The target is Rho GTPase-activating protein gacY from Dictyostelium discoideum.

Target sequence: APLEDVINRPDNPGEIPVLFEKGIAYLSRRGLQVEGLFRLSGANSQIKSLRQGFDQGEDVDLEDVEDVHTVAGLLKLYLRELPSPLFPFDLYSSFIEISKGEQTKPQKVESLKLLLSLLPPANKALSKHLFKFLGKVIENSSVNKMNSVNLSIVFAPNLLKDKEGNVMDAVADAQFVNQVVQLILDNINILF

Starting antibody Fv, numbered sequentially along each chain: VH: QVQLVQSGAEVKKPGSSVKVSCKASGGTFSDYAMNWVRQAPGQGLEWIGEIIPIFGTANYNAKFQGRVTITVDKSTTTAYMELSSLRSEDTAVYFCARGPYYDFWSGYFDYWGQGTTVTVSS VL: DIQMTQSPSSLSASVGDRVTITCKASQDISSYVAWYQQKPGKAPKFLIYAASSLQSGVPDRFSGSGSGTDFTLTISSLQPEDFATYFCQQYDSYPYTFGQGTKLEIK

Predicted complex (target, then binder):
Amino acid sequence: APLEDVINRPDNPGEIPVLFEKGIAYLSRRGLQVEGLFRLSGANSQIKSLRQGFDQGEDVDLEDVEDVHTVAGLLKLYLRELPSPLFPFDLYSSFIEISKGEQTKPQKVESLKLLLSLLPPANKALSKHLFKFLGKVIENSSVNKMNSVNLSIVFAPNLLKDKEGNVMDAVADAQFVNQVVQLILDNINILF
Amino acid sequence: QVQLVQSGAEVKKPGSSVKVSCKASGGTFSDYAMNWVRQAPGQGLEWIGEIIPIFGTANYNAKFQGRVTITVDKSTTTAYMELSSLRSEDTAVYFCARGPYYDFWSGYFDYWGQGTTVTVSS
Amino acid sequence: DIQMTQSPSSLSASVGDRVTITCKASQDISSYVAWYQQKPGKAPKFLIYAASSLQSGVPDRFSGSGSGTDFTLTISSLQPEDFATYFCQQYDSYPYTFGQGTKLEIK
Repeated sequence: APLEDVINRPDNPGEIPVLFEKGIAYLSRRGLQVEGLFRLSGANSQIKSLRQGFDQGEDVDLEDVEDVHTVAGLLKLYLRELPSPLFPFDLYSSFIEISKGEQTKPQKVESLKLLLSLLPPANKALSKHLFKFLGKVIENSSVNKMNSVNLSIVFAPNLLKDKEGNVMDAVADAQFVNQVVQLILDNINILF
Repeated sequence: QVQLVQSGAEVKKPGSSVKVSCKASGGTFSDYAMNWVRQAPGQGLEWIGEIIPIFGTANYNAKFQGRVTITVDKSTTTAYMELSSLRSEDTAVYFCARGPYYDFWSGYFDYWGQGTTVTVSS
Repeated sequence: DIQMTQSPSSLSASVGDRVTITCKASQDISSYVAWYQQKPGKAPKFLIYAASSLQSGVPDRFSGSGSGTDFTLTISSLQPEDFATYFCQQYDSYPYTFGQGTKLEIK
């Protein structure tokens, strides 16, 4: 379902999907010191089952989930399966042009600030919650081993993609997609 | 065409170490996880661990934790598995096997190396 | 660890026979099962993922089914090249584990 539809459901009281609100809360308590958070795989069947519970509007309780990587995987899967990516299709080339450009990093950050301001309200709210949480993951990278480089590799393909989906273009653009997400991760306090 | 070519057979004494190589060609090395699986004579298959080349970090079956090191050299597209403190029960054929990394629902092994026989005897 | 139990451990069959091999997981793993064929002295060959999805290039006489804990591999009309040992594998969660194998022999 589109992100806007999810946040308007009666069983979704906040400005972001309840799945994300519960997942971030869980990972804030249990995940920040876990090596390989978001990189290591959780239990595939449990991720699928939890996702289905949230999709059906069930009151899913993540506190019973023992495997931290299952909850991390749940968040990644949600982003991957959005009909329109968190960074929408029509902004994809604009994000890529920032990473490809010869501008200085401060200039690129200013361009990112403007571009992020163009996100729809639901996308903007989810992005703020997600990246503020990822900032906490990076703060603990000496223990969890997930710095901005590693997180950009994990999250970039789940955050933005070309609507045309061309294999040759995806390969050619992969480094620039990773680079722009890394630039966001390196400047969270300025951008959110 | 994806191809995984492993180093040759090894005969080792108990207490020593072995390092097996697996050279990948015919694909994008960094898009997949490289796995190691062993097969003792007349027995089934046992997963040892994986390495994801883009991160350069490994994840191990707890059974081998502390004795195994899996590494990768991206410039030569070669993965390595080193098993230390060898015992006679480590006698097996050791396979490298490739699996997709960026596919959610992944963990199967679509291409396999030819295997490396490691014999541990007194 | 998730235990995968195959049955039978061996069977004899003739060319043209329909053959069924089963695999039981110690817990619900949805459909996260792969199947492999292994001939003596060779590496395993990938056949099926997601319990029922055939890898490209695998003959359509091979099929898989099942969900939850019980899975089957079926060869609808056995060919001479199908005599081998077959393994199931779960990839629901670490550590990945295999069944003990089923040896399919010609009769």

All structures and binding outcomes here are computed predictions, not measurements.

## Mutant 1

What does heavy-chain E50Q/W105L/S106T do to the starting design?

Prediction: It ranks about the same. In CDR-H3, the smaller L105 keeps tryptophan's packing against target N44 but loses target L77, while T106 gains a backbone hydrogen bond to N44. Loss and gain may cancel. Position 50, in CDR-H2, makes no steady contact either way.

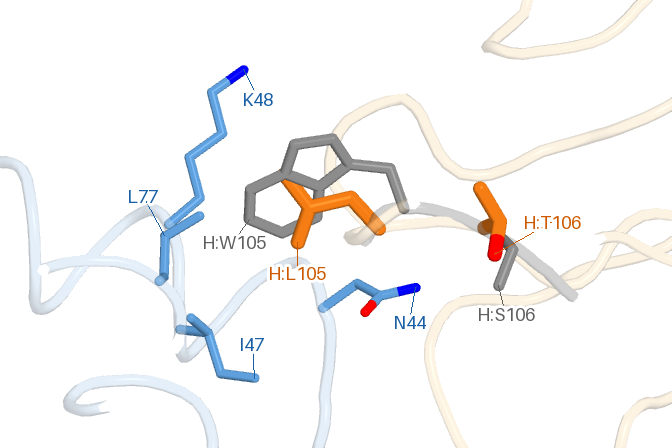
Heavy-chain W105L/S106T near target N44 and L77, with old side chains gray, new ones orange and target residues blue. In every panel, a dashed line is a polar contact in that particular model; the text counts only contacts that most of the models share.

## Mutant 2

How does heavy-chain E50Q/N59W compare with the start?

Prediction: It ranks far worse. CDR-H2 N59 originally rests against target L40, and the mutant cannot be placed reliably on the target. Tryptophan may be too bulky here.

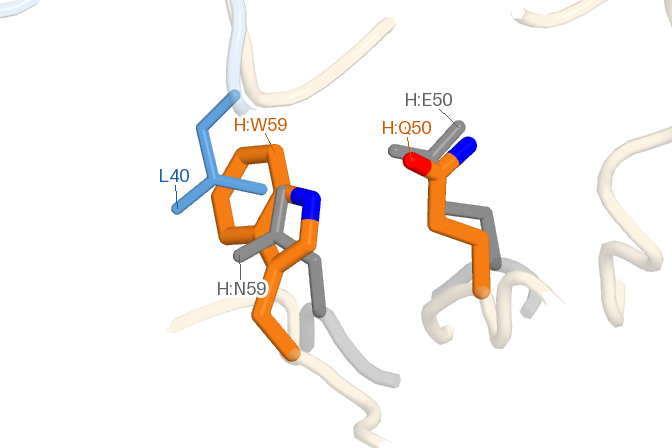
Heavy-chain E50Q/N59W beside target L40.

## Mutant 3

What if the start receives heavy-chain E50Q/Y108W/Y111P?

Prediction: Modelled binding is essentially unchanged. None of these positions, including 108 and 111 in CDR-H3, steadily contacts the target before or after.

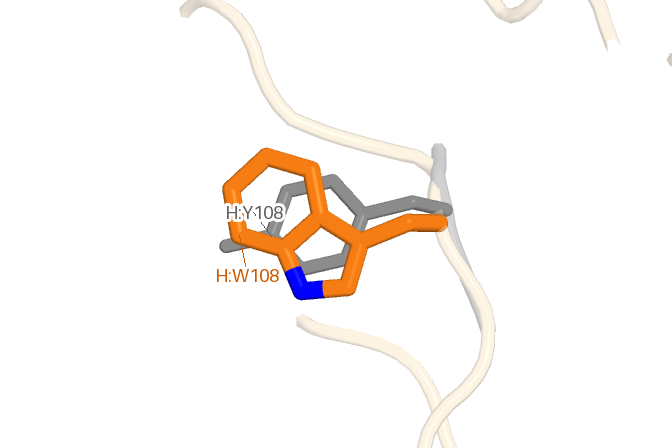
Heavy-chain Y108W, with no target residue near enough to draw.

## Mutant 4

How does the start respond to heavy-chain E50Q with light-chain Y94W?

Prediction: The modelled interface deteriorates sharply. In CDR-L3, W94 still meets target S41, but the binder shifts, perhaps to accommodate the larger ring. Heavy-chain F104 loses target K76 and L77, and heavy-chain W105 loses target N44. New contacts with target I153, A170 and A174 apparently do not compensate.

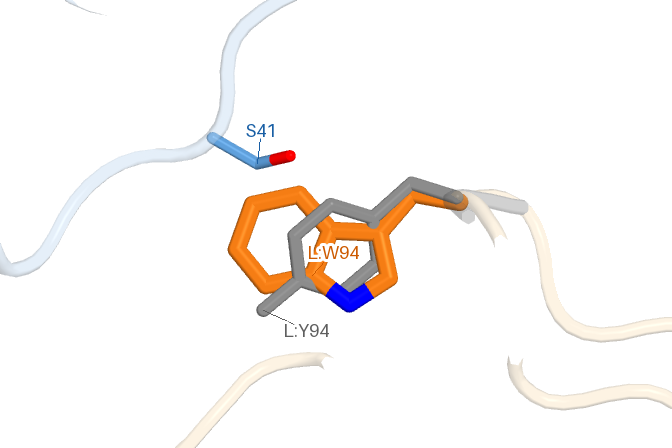
Light-chain Y94W at target S41, with the old binder laid onto the new pose.

## Mutant 5

What follows from heavy-chain E50Q/W105E?

Prediction: The ranking holds level, so the start remains the current lead. Glutamate only grazes target N44 and gives up target L77, suggesting that tryptophan's packing is dispensable in this setting.

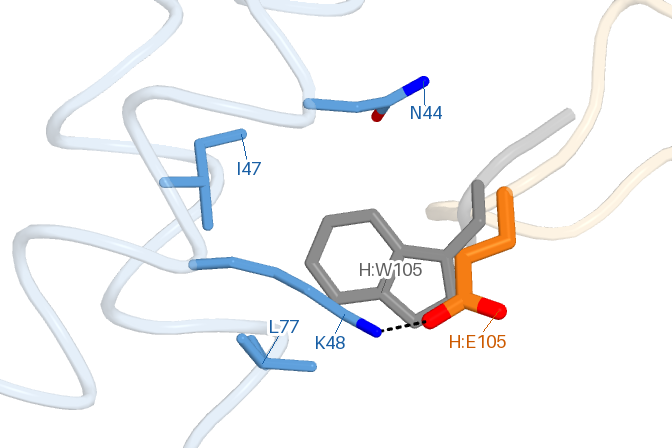
Heavy-chain W105E with target N44, I47, K48 and L77.

## Mutant 6

And heavy-chain E50Q/W105D?

Prediction: This ranks better and becomes the current lead. D105 trades packing on target N44 and L77 for a salt bridge with target R80. Nearby, heavy-chain D103 gains packing against target K76, and F104 against target I47. Only position 105 differs from mutant 5, so the shorter acid probably places its charge more suitably.

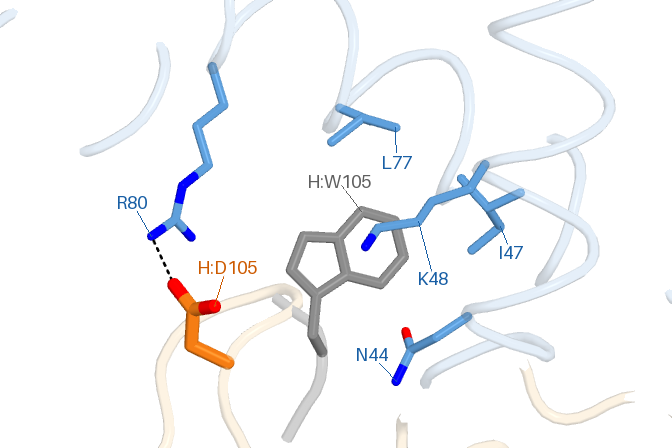
Heavy-chain W105D with target N44, L77 and R80.

## Mutant 7

What does heavy-chain D105W/Y108A/Y111I do to the current lead?

Prediction: Predicted binding is much weaker. W105 lies against target R80 and V167 without the salt bridge, and A108 brushes target M168. The binder shifts, losing packing on target L40, S41 and K76. Removing the ring at 108 may deprive CDR-H3 of support, though that change is not isolated.

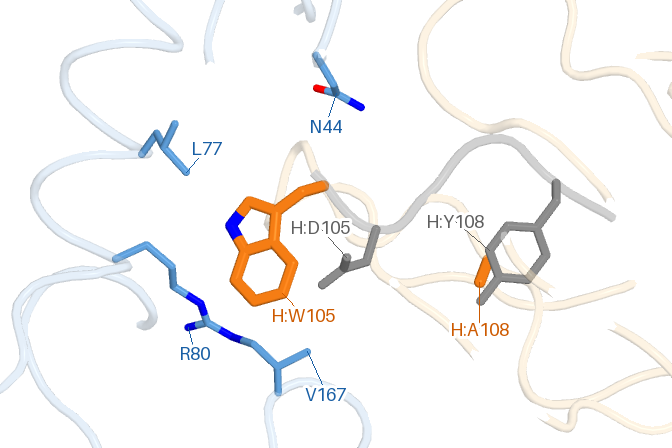
Heavy-chain D105W/Y108A with target N44, L77, R80 and V167.

## Mutant 8

How does heavy-chain D105W fare alongside light-chain S30D?

Prediction: The modelled interface improves, making this the current lead. In CDR-L1, D30 keeps serine's contact with target S45 and adds a salt bridge to target K48. W105 gives up the bridge to target R80 but packs against N44, I47, K48 and L77, while heavy-chain Y102 gains a backbone hydrogen bond to R80. Charge pairing and broader packing may both contribute.

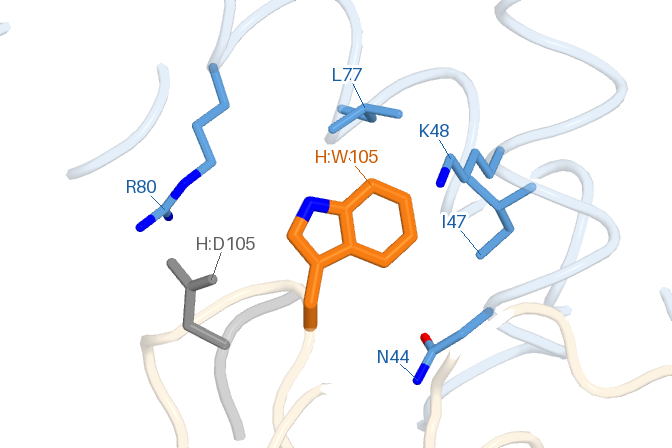
Heavy-chain D105W among target N44, I47, K48, L77 and R80.

## Mutant 9

What comes of heavy-chain F104W/W105Q with light-chain D30S?

Prediction: It ranks far below the current lead. W104 retains target L77 and R80 but loses I47, G73 and K76, and Q105 makes no lasting contact. S30 offers target K48 a hydrogen bond in place of the salt bridge. Lost hydrophobic packing and lost charge pairing plausibly add up.

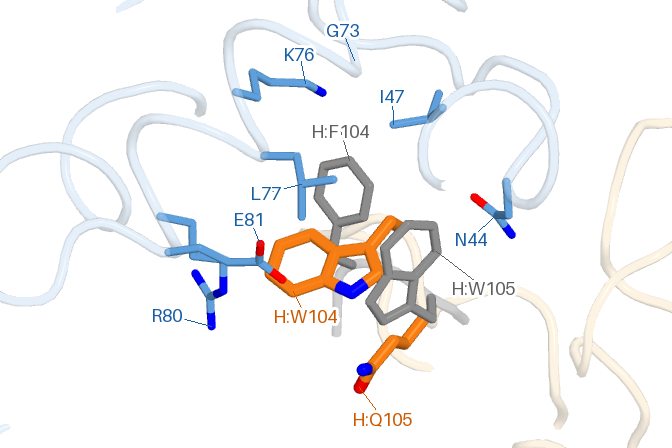
Heavy-chain F104W/W105Q with target I47, G73, K76, L77 and R80.

## Mutant 10

Where does heavy-chain Q50W/N59Y with light-chain D30S rank?

Prediction: It ranks worse. W50 newly reaches target L40, which Y59 also contacts, and heavy-chain Y101 gains a hydrogen bond to the backbone of target R39. However, S30 loses the salt bridge to target K48, which may outweigh these gains.

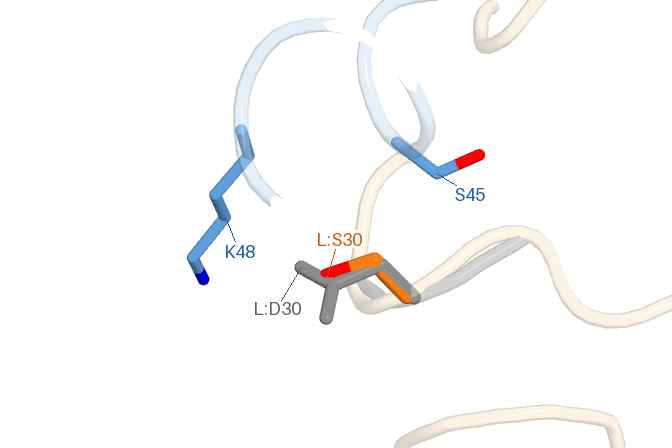
Light-chain D30S beside target S45 and K48.

## Mutant 11

What about heavy-chain I52Y with light-chain D30S?

Prediction: The ranking is far worse, and no dependable pose emerges. I52, in CDR-H2, has no steady target contact in the current lead. D30S removes the charge that pairs with target K48, but contacts cannot explain the size of the drop.

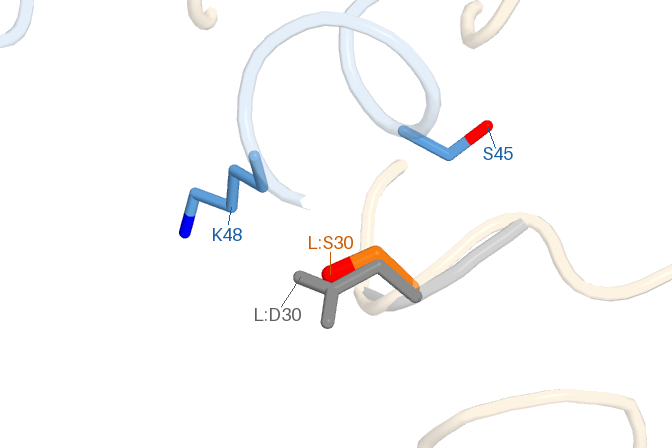
Light-chain D30S with target S45 and K48, the old binder overlaid on the new pose.

## Mutant 12

How does heavy-chain D31Y/F104Y with light-chain S31D compare?

Prediction: It ranks about level, and the current lead stays. Heavy-chain Y31, in CDR-H1, gains target A174, while light-chain D31 only skims target K48. The more polar Y104 keeps target I47 and K76 but loses G73, L77 and R80. Gains elsewhere, including a salt bridge from heavy-chain D103 to R80, may offset the losses.

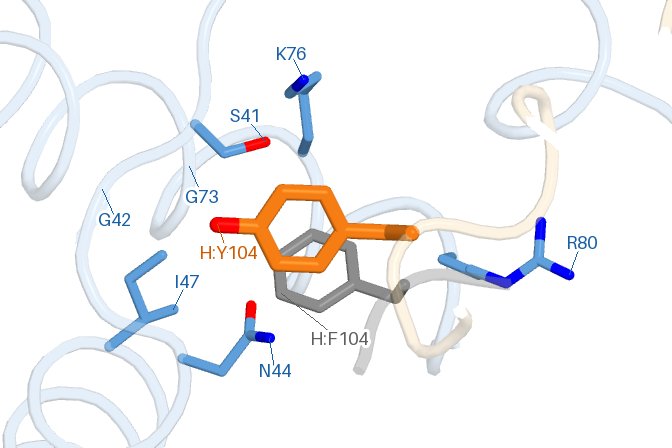
Heavy-chain F104Y with target I47, G73, K76 and R80.

## Mutant 13

What happens with heavy-chain I52D and light-chain D30S?

Prediction: Predicted binding is weaker. D52 forms a salt bridge with target R39, but the binder sits differently and S30 leaves target S45 and K48. The new charge pair seems insufficient to make up for the rearrangement.

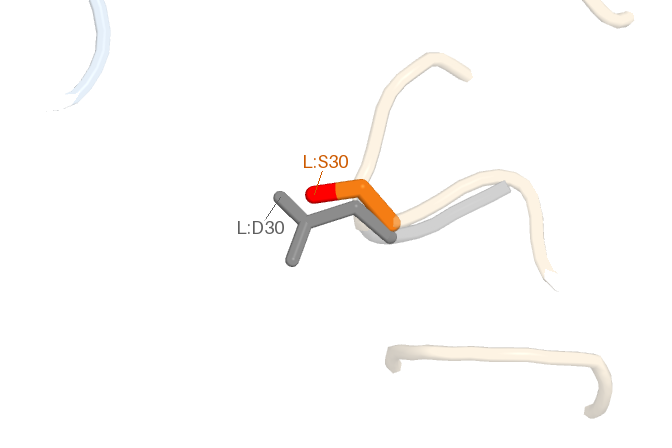
Light-chain D30S, with the old binder overlaid on the new pose and no target residue near enough to draw.

## Mutant 14

What is the effect of heavy-chain T28I with light-chain S93R?

Prediction: It ranks slightly better and becomes the current lead. In CDR-H1, I28 makes a hydrophobic contact with target V171 that threonine lacks. In CDR-L3, the longer R93 keeps target A43 and adds a hydrogen bond to target S45. Either change could supply the small gain.

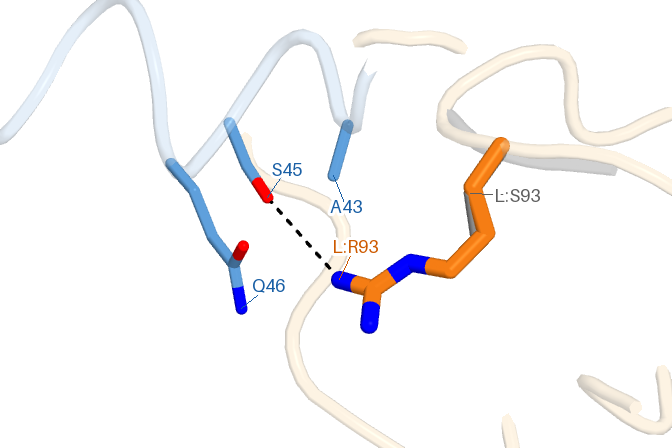
Light-chain S93R near target A43, S45 and Q46.

## What the predictions favor

Mutant 14 is the best overall and ranks far better than the start. It carries heavy-chain T28I/E50Q and light-chain S30D/S93R.

Final sequence: VH: QVQLVQSGAEVKKPGSSVKVSCKASGGIFSDYAMNWVRQAPGQGLEWIGQIIPIFGTANYNAKFQGRVTITVDKSTTTAYMELSSLRSEDTAVYFCARGPYYDFWSGYFDYWGQGTTVTVSS VL: DIQMTQSPSSLSASVGDRVTITCKASQDIDSYVAWYQQKPGKAPKFLIYAASSLQSGVPDRFSGSGSGTDFTLTISSLQPEDFATYFCQQYDRYPYTFGQGTKLEIK

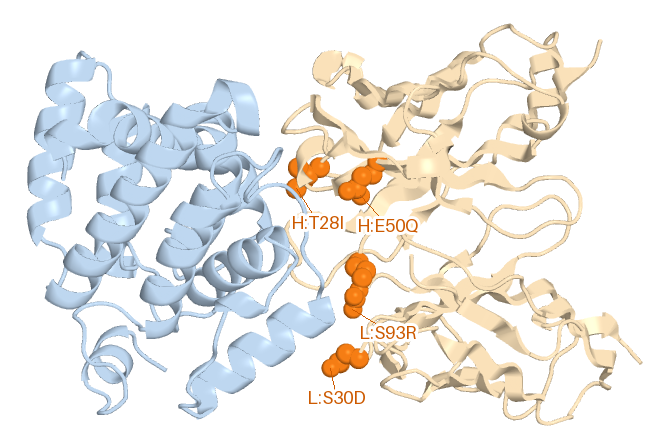
The final complex, with the target pale blue, the binder pale orange and side chains that differ from the start as orange spheres.

The predictions favor an acid at light-chain 30 facing target K48. Every mutant that removes it ranks worse, although always alongside other changes. They also favor aromatic heavy-chain F104 and W105 over target I47 and L77, with aspartate at 105 an alternative that pairs with target R80.

Around this core, heavy-chain I54 and F55 provide hydrophobic cover for target I153, and light-chain Y91 and D92 hydrogen-bond to target N44, though none of these is varied. A hydrophobic heavy-chain 28 and a long hydrogen-bond donor at light-chain 93 together help slightly. Heavy-chain Q50 has no demonstrated benefit of its own.

Changes to avoid, judging from combined mutants, are tryptophan at heavy-chain 59 or light-chain 94, tyrosine or aspartate at heavy-chain 52, alanine at heavy-chain 108, and heavy-chain F104W/W105Q. Added contacts appear useful only when the binder keeps its pose.